# Fitting a minibinder to an Acidithrix ferrooxidans monooxygenase

This site posed a problem of mixed chemistry. A binder had to cover greasy side chains on helices and strands, accommodate nearby positive charges, and satisfy backbone groups along a loop. The target was the antibiotic biosynthesis monooxygenase of Acidithrix ferrooxidans, and the binder had 90 residues. All structures and outcomes here were model predictions, and experiments might disagree.

Target sequence: MAIKVLFEFKLNENAIDQGKKKLSEILVDTRAFDGCVSVEVVADLKDATHYVLLETWRSKEHYFAYGKWRAGDGATDLGTFFSAPPAISLFEITDI

Starting binder: KLFFPFFESREDMKRQVKAYADLPDETIRGLLRELSSSNKDDDLLLMILETEKDQIEKMREELEKEGVSKEDINRIMSLIEEEIRRVRRR

The predicted pose of the binder on its target:
């Protein structure tokens, strides 16, 4: 069952451009990962440090496999650019 | 927070384990409960906790070399397992 994932984060004010560049590099592998349908990167119109990754995955299990990979062999240092812990929300895609 | 599997380096994960090794059990339980309460999807939470266990086990030799006792590693692992069981009971 396809899911929507919202990955919310804030970048350090002094490293926005570096964080965005790093994210762009990292998302190449994310978009290529088995089960990734799409990733959109959106910025909060009222807070230039606040971003959301709008992700569609073929299943919850595909997303979890991606998360396990990022915890091990796919680890990155993107988190060094975050000013606060990120938040993840999972949503069912409905027929409405 | 104890661990967030997305986008943290191996060195950051080791640093977090070292910091937790110095904490009492009840403090670690509190941090794990805080993680659990901030994540509403039980399957995601279980994935995070199981992944944290797996990564700590893979880093065991490095952690010991860097001064974390076997006893403290086992203690942290046991506390994570306790929280996993608590989440599964809901």
């Amino acid at each position: 069952m396809a899911i929507k994932v919202l990955f919310e984060f804030k970048l350090n004010e002094n490293a926005i451009d570096q964080g965005k560049k790093k994210l762009s590099e990292i998302l190449v592998d994310t978009r290529a990962f088995d089960g990734c349908v799409s990733v959109e990167v959106v910025a909060d119109l009222k807070d230039a440090t606040h971003y959301v990754l709008l992700e569609t995955w073929r299943s919850k299990e595909h997303y979890f496999a991606y998360g396990k990979w990022r915890a091990g062999d796919g680890a990155t240092d993107l988190g060094t650019f975050f000013s606060a812990p990120p938040a993840i929300s999972l949503f069912e895609i409905t027929d409405i | 927070k104890l661990f967030f599997p997305f986008f943290e380096s191996r060195e950051d994960m080791k640093r977090q384990v070292k910091a937790y090794a110095d904490l009492p059990d009840e403090t670690i339980r509190g941090l794990l409960r805080e993680l659990s309460s901030s994540n509403k999807d039980d399957d995601l939470l279980l994935m995070i906790l199981e992944t944290e266990k797996d990564q700590i086990e893979k880093m065991r030799e490095e952690l010991e070399k860097e001064g974390v006792s076997k006893e403290d590693i086992n203690r942290i692992m046991s506390l994570i397992e306790e929280e996993i069981r608590r989440v599964r009971r809901r």

In the starting model, the binder's N-terminal loop laid F4, F6 and F7 against the target and hydrogen-bonded to the backbone of target T76 and G79. Binder D41 and D43 formed salt bridges with target K60, while L44, M47 and Q55 in the binder's third helix supplied further packing.

Each candidate carried several binder mutations and was compared with the template, the best design up to that point. Only an improvement replaced the template.

## K to R at position 1, F to W at 6, E to A at 8

This candidate brought a loss of predicted affinity. Binder F6 had packed against target F7, Y63, Y66, G67, R70 and I88, but W6 kept only Y66, G67 and R70, perhaps because its larger ring fitted differently. Binder R1 gained hydrogen bonds to the backbone of target F82 and S83, evidently without compensating.

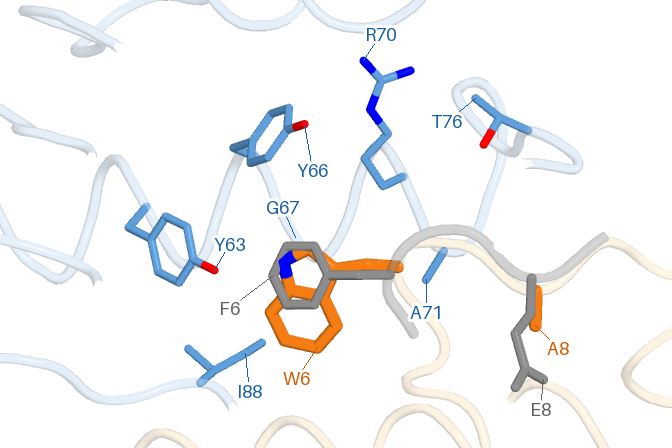
F to W at position 6 and E to A at 8 near target Y66, G67 and R70, with old side chains gray, new ones orange and target residues blue. These views use one predicted model apiece and draw its polar contacts as dashes; some don't hold up in repeat predictions, and the text doesn't count them.

## F to Q at position 3, F to M at 6

With these mutations, the predicted interaction was severely undermined. No reliable bound structure emerged, leaving no new contacts to read. Binder F3 had lacked a steady partner, so losing the widely packed F6 ring was the more plausible cause in this template.

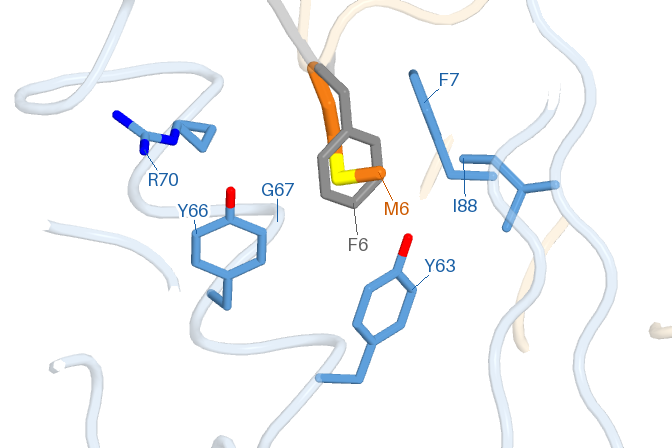
F to M at position 6, with target F7, Y63, Y66 and R70.

## P to M at position 5, L to R at 44

Against the target, this candidate was predicted to perform far worse than the template. It could not be placed with confidence. Binder L44 had sat against target F64, I88 and L90, a nonpolar patch that probably suited a charge poorly. Removing proline could also have loosened the binder's loop.

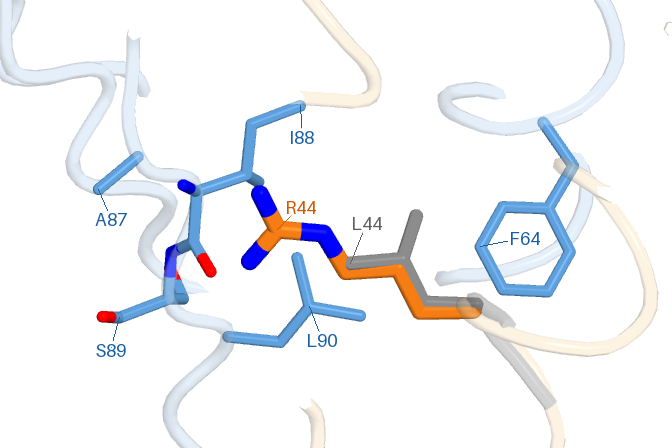
L to R at position 44, overlaid on the template's pose beside target F64, I88 and L90.

## P to Q at position 5, F to M at 6, F to T at 7

As modeled, these mutations left binding about the same, and the template stayed. Binder M6 packed only against target Y63 and G67, but Q5 picked up target P86. Binder T7 retained packing with target F7, L78 and F82 and the backbone bond to G79. Both rings could therefore be replaced, at least in this combination.

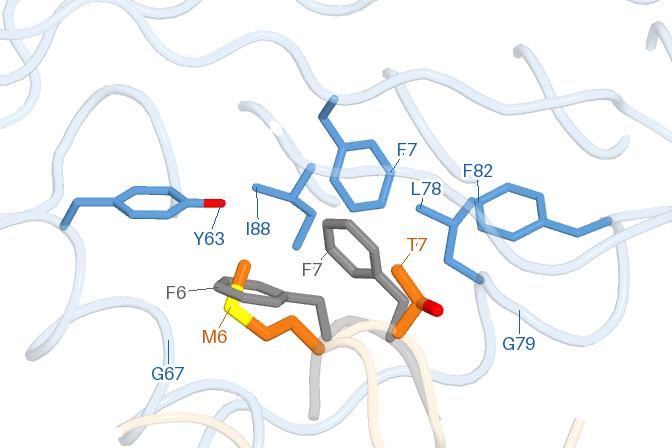
F to T at position 7 and F to M at 6, with target F7, Y63, G67, L78 and F82.

## F to Y at position 3, P to E at 5, D to E at 43

Relative to the template, this set made the predicted interaction much weaker. Binder E43 kept the salt bridge to target K60, but the longer side chain brought its negative charge near target E61. Binder S9 also lost its backbone bond to target T76. Either could have outweighed the new packing of binder Y3 against target P85.

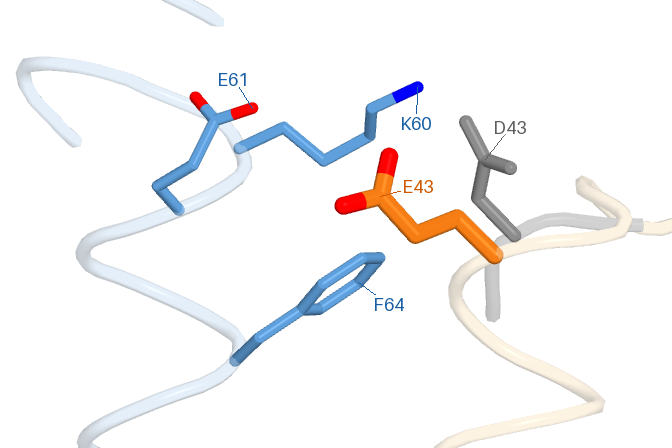
D to E at position 43, with target K60, E61 and F64.

## K to P at position 1, F to W at 3, D to N at 41

These mutations weakened the predicted association. Binder P1 still touched target P85, and W3 found no stable partner. The clearest change was at binder position 41, where a neutral amide gave up the salt bridge to target K60, which may have mattered in this template.

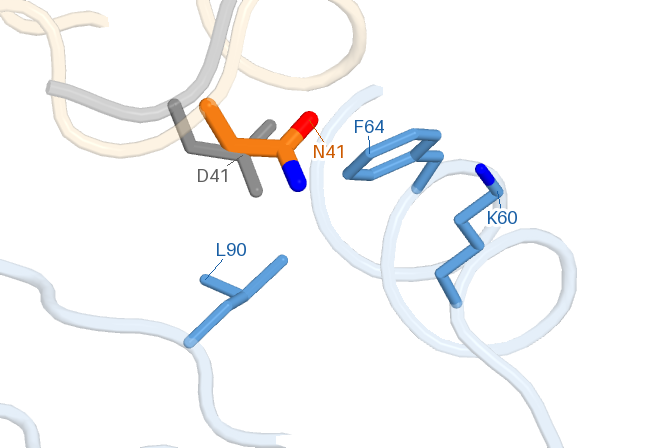
D to N at position 41, with target K60, F64 and L90.

## K to R at position 1, F to L at 6, D to Y at 12

The result was a large loss of predicted affinity. Binder L6 held target G67, R70 and I88 but no longer reached the aromatic F7, Y63 and Y66. Binder R1 merely grazed target P85, and Y12 made no lasting contact. Thinner packing was a possible explanation, though no single mutation could be blamed.

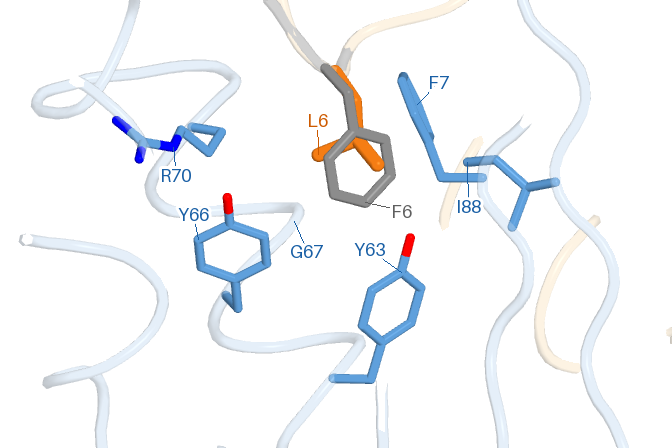
F to L at position 6, with target F7, Y63, Y66, G67, R70 and I88.

## F to L at position 7, E to Y at 8, M to H at 47

Through these mutations, the predicted interaction was reinforced, and the candidate became the template. Binder L7 packed against target F7, F82 and P86, and bonded to the backbone of L78 as well as G79. Where binder E8 had hardly reached the target, Y8 lay against target G79 and T80. Binder H47 added target G67 to its contacts with F64 and K68.

There were costs: binder F6 left target Y63 and Y66, and binder D41 lost its salt bridge. A closer fit along the target's loop probably compensated. Glycine has no side chain, so an aromatic ring can lie close against its backbone.

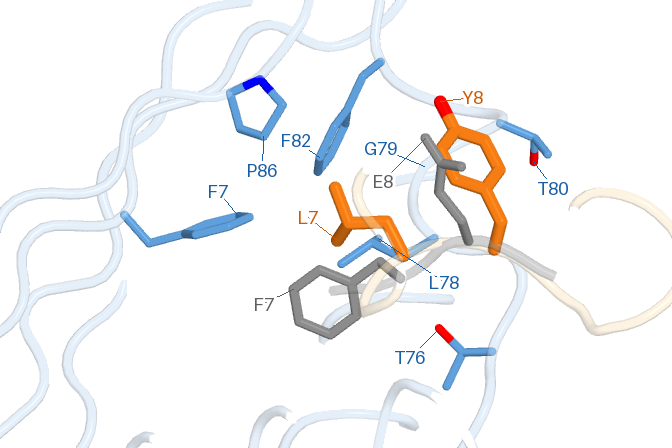
F to L at position 7 and E to Y at 8, with target F7, L78, G79, T80 and F82.

## F to R at position 6, Y to L at 8, D to E at 12

This candidate fared far worse than the new template in the prediction. Binder L8 abandoned the tyrosine's packing on target G79 and T80, although binder E12 now touched T80. Binder R6 hydrogen-bonded to target Y63 but lost G67 and set a positive charge beside target R70, a likely penalty.

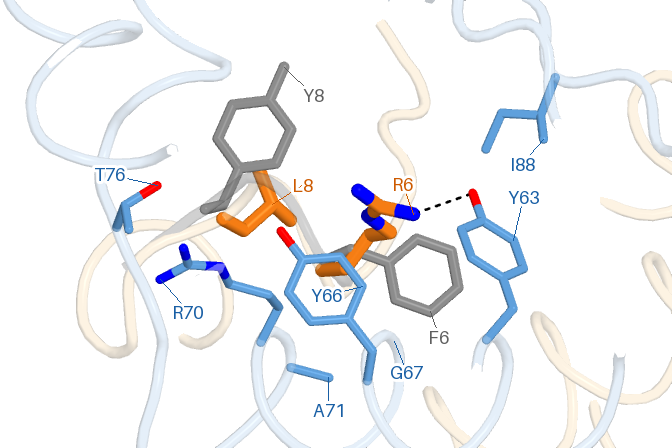
F to R at position 6 and Y to L at 8, with target Y63, G67, R70 and T76.

## F to M at position 6, N to F at 39

In the model, this pair appeared to impair binding greatly. Binder M6 kept target G67 but lost R70, and binder Y8 slipped off target T80. Binder F39, like the asparagine before it, only brushed target I88, so it added a greasy ring with little to cover at the interface.

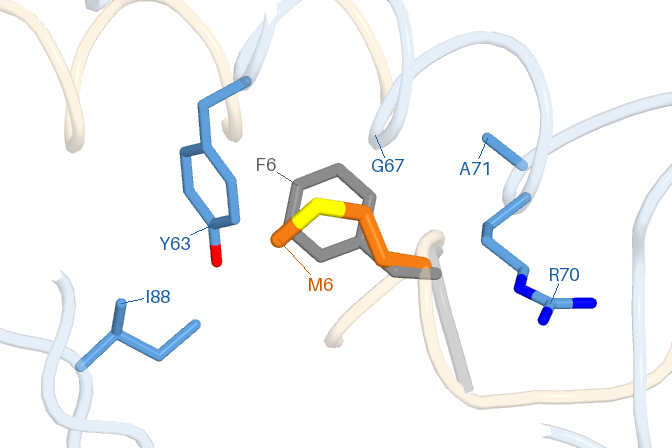
F to M at position 6, with target G67, R70 and A71.

## F to N at position 4, D to Q at 41, Q to Y at 55

These mutations made the predicted interaction much weaker than the template's. Polar binder N4 scarcely touched target P86, where the ring had packed. Binder L7 lost target F7, and Y8 lost its packing on target G79 and T80. New contacts, including binder Q41 with the target L90 backbone and Y55 with target G72, apparently could not offset a loosened binder loop.

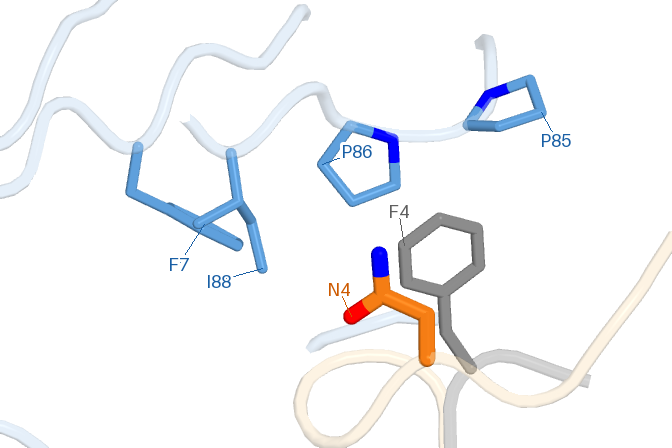
F to N at position 4, with target F7, P85, P86 and I88.

## F to V at position 6, L to N at 7, H to F at 47

This combination sharply weakened the predicted association. No trustworthy complex was obtained. Binder L7 had occupied a nonpolar spot among target F7, F82 and P86. Threonine had been tolerated there, but asparagine lacks its methyl group and may have been too polar. The other two mutations could also have contributed.

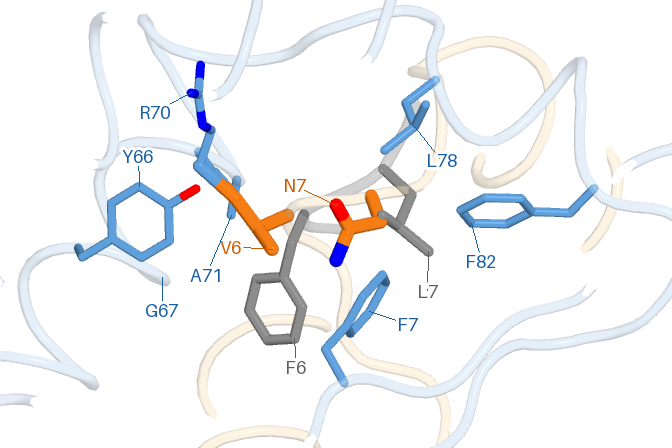
L to N at position 7 and F to V at 6, with target F7, G67, R70 and F82.

## L to F at position 2, M to Q at 13, D to E at 54

This candidate gave a gain in predicted affinity and became the template. Binder Q13 hydrogen-bonded to the backbone of target A71, which methionine had only skimmed. Binder E54, one carbon longer than aspartate, reached target K68 to form a salt bridge. Binder F6 and Q55 also made new contacts with target A71, while F2 stayed uninvolved. The added polar links plausibly explained the gain.

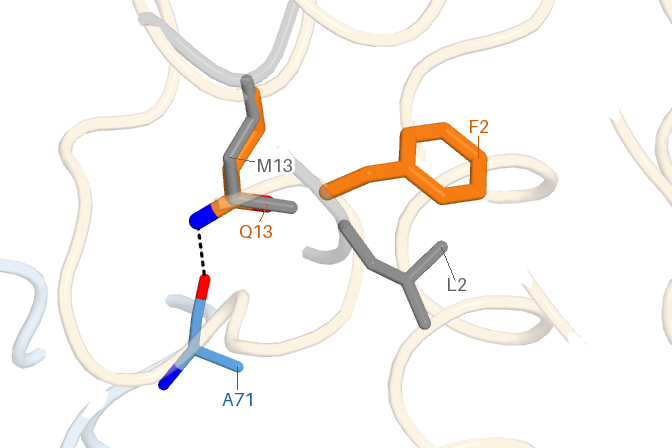
M to Q at position 13 and L to F at 2, with target A71.

## Y to F at position 8, D to S at 41, L to E at 44

Under these mutations, the modeled interaction was badly undermined. The binder had no dependable pose. In this template, binder Y8 hydrogen-bonded to the target G79 backbone, a bond that loss of the hydroxyl may have removed. Binder E44 also placed a charge where leucine had packed against target I88, echoing the earlier arginine.

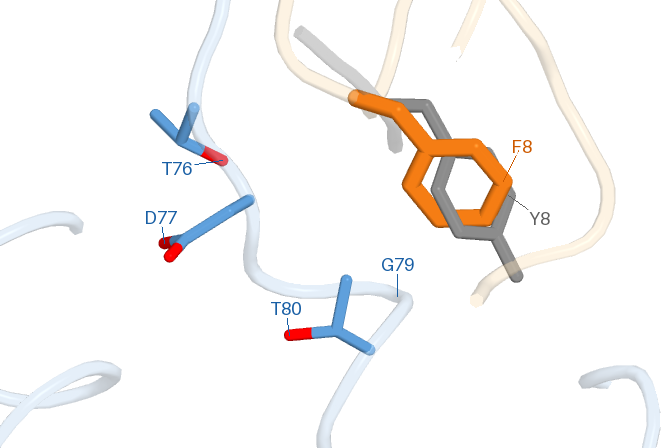
Y to F at position 8, overlaid on the template's pose beside target T76, G79 and T80.

## F to Q at position 3, F to M at 6

Against the target, this candidate was predicted to outperform the template, which it replaced. Binder M6 packed against target G67, R70 and A71, and Q3 made no steady contact. Target I88, released by binder position 6, was picked up by binder F4, while binder L44 regained target L90.

The same pair had been far worse in the starting design. By now the F6 ring had already left the target's tyrosines, and added contacts at binder positions 8, 13 and 54 may have made it dispensable. A mutation's value depended on its template.

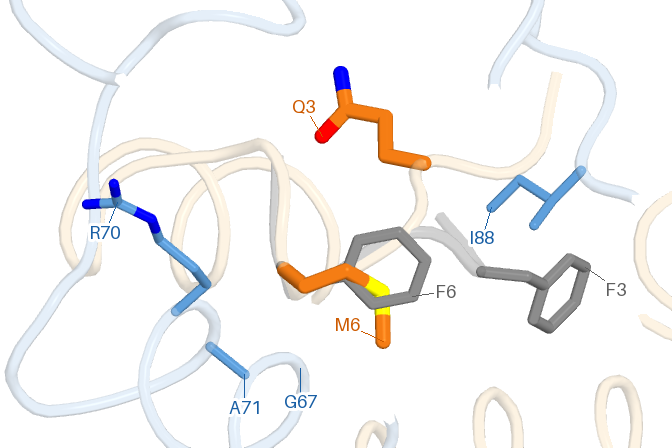
F to M at position 6 and F to Q at 3, with target G67, R70, A71 and I88.

## P to L at position 5, D to Q at 12, R to E at 15

As modeled, these mutations appeared to impair binding. None of the three residues had a firm target contact before or after, so their own contacts did not explain the result. Elsewhere, binder F4 lost target I88 and H47 lost target G67, although Y8 gained a backbone bond to target T76.

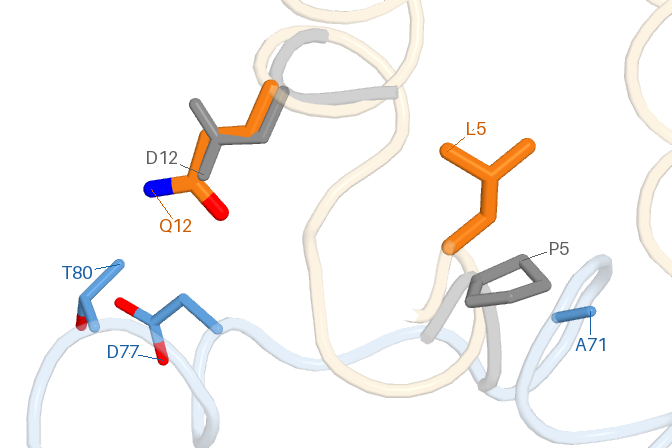
D to Q at position 12 and P to L at 5, with target A71, D77 and T80.

## The final design

The best design carried F2, Q3, M6, L7, Y8, Q13, H47 and E54. It was predicted to bind far better than the start, with a confidently modeled interface.

Final binder: KFQFPMLYSREDQKRQVKAYADLPDETIRGLLRELSSSNKDDDLLLHILETEKEQIEKMREELEKEGVSKEDINRIMSLIEEEIRRVRRR

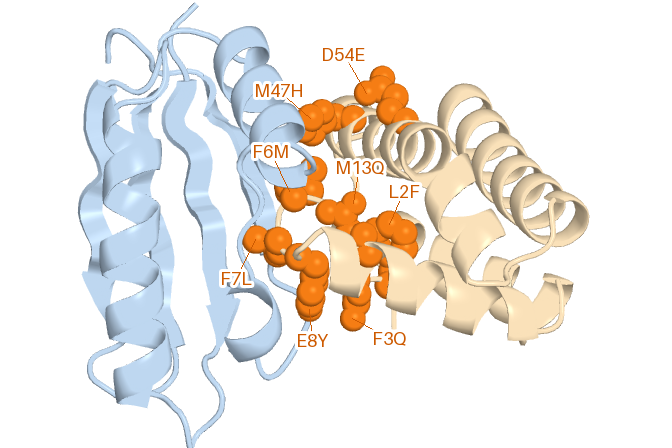
The final complex, with the target pale blue, the binder pale orange and side chains that differ from the start as orange spheres.

## What the target wanted from a binder

The predictions favored a binder loop that combined nonpolar packing with backbone hydrogen bonds. Binder F4 covered target P86 and I88, L7 fitted among target F7, F82 and P86, and Y8 lay on target G79 and T80. The backbone of binder positions 7 and 9 bonded to target L78, G79 and T76. Binder position 6 needed to cover target G67 and R70, with phenylalanine or, in the right setting, methionine.

In the binder's helices, the predictions favored leucine at 44 against target I88 and L90, and histidine at 47 against target F64 and G67. Acidic D43 and E54 met target K60 and K68, and glutamines at 13 and 55 bonded to the target A71 backbone.

The predictions disfavored candidates with a charge at binder position 44, arginine at 6, asparagine at 4 or 7, a longer acid at 43, or leucine or phenylalanine in place of Y8. Because mutations always came in groups, each of these preferences remained an inference.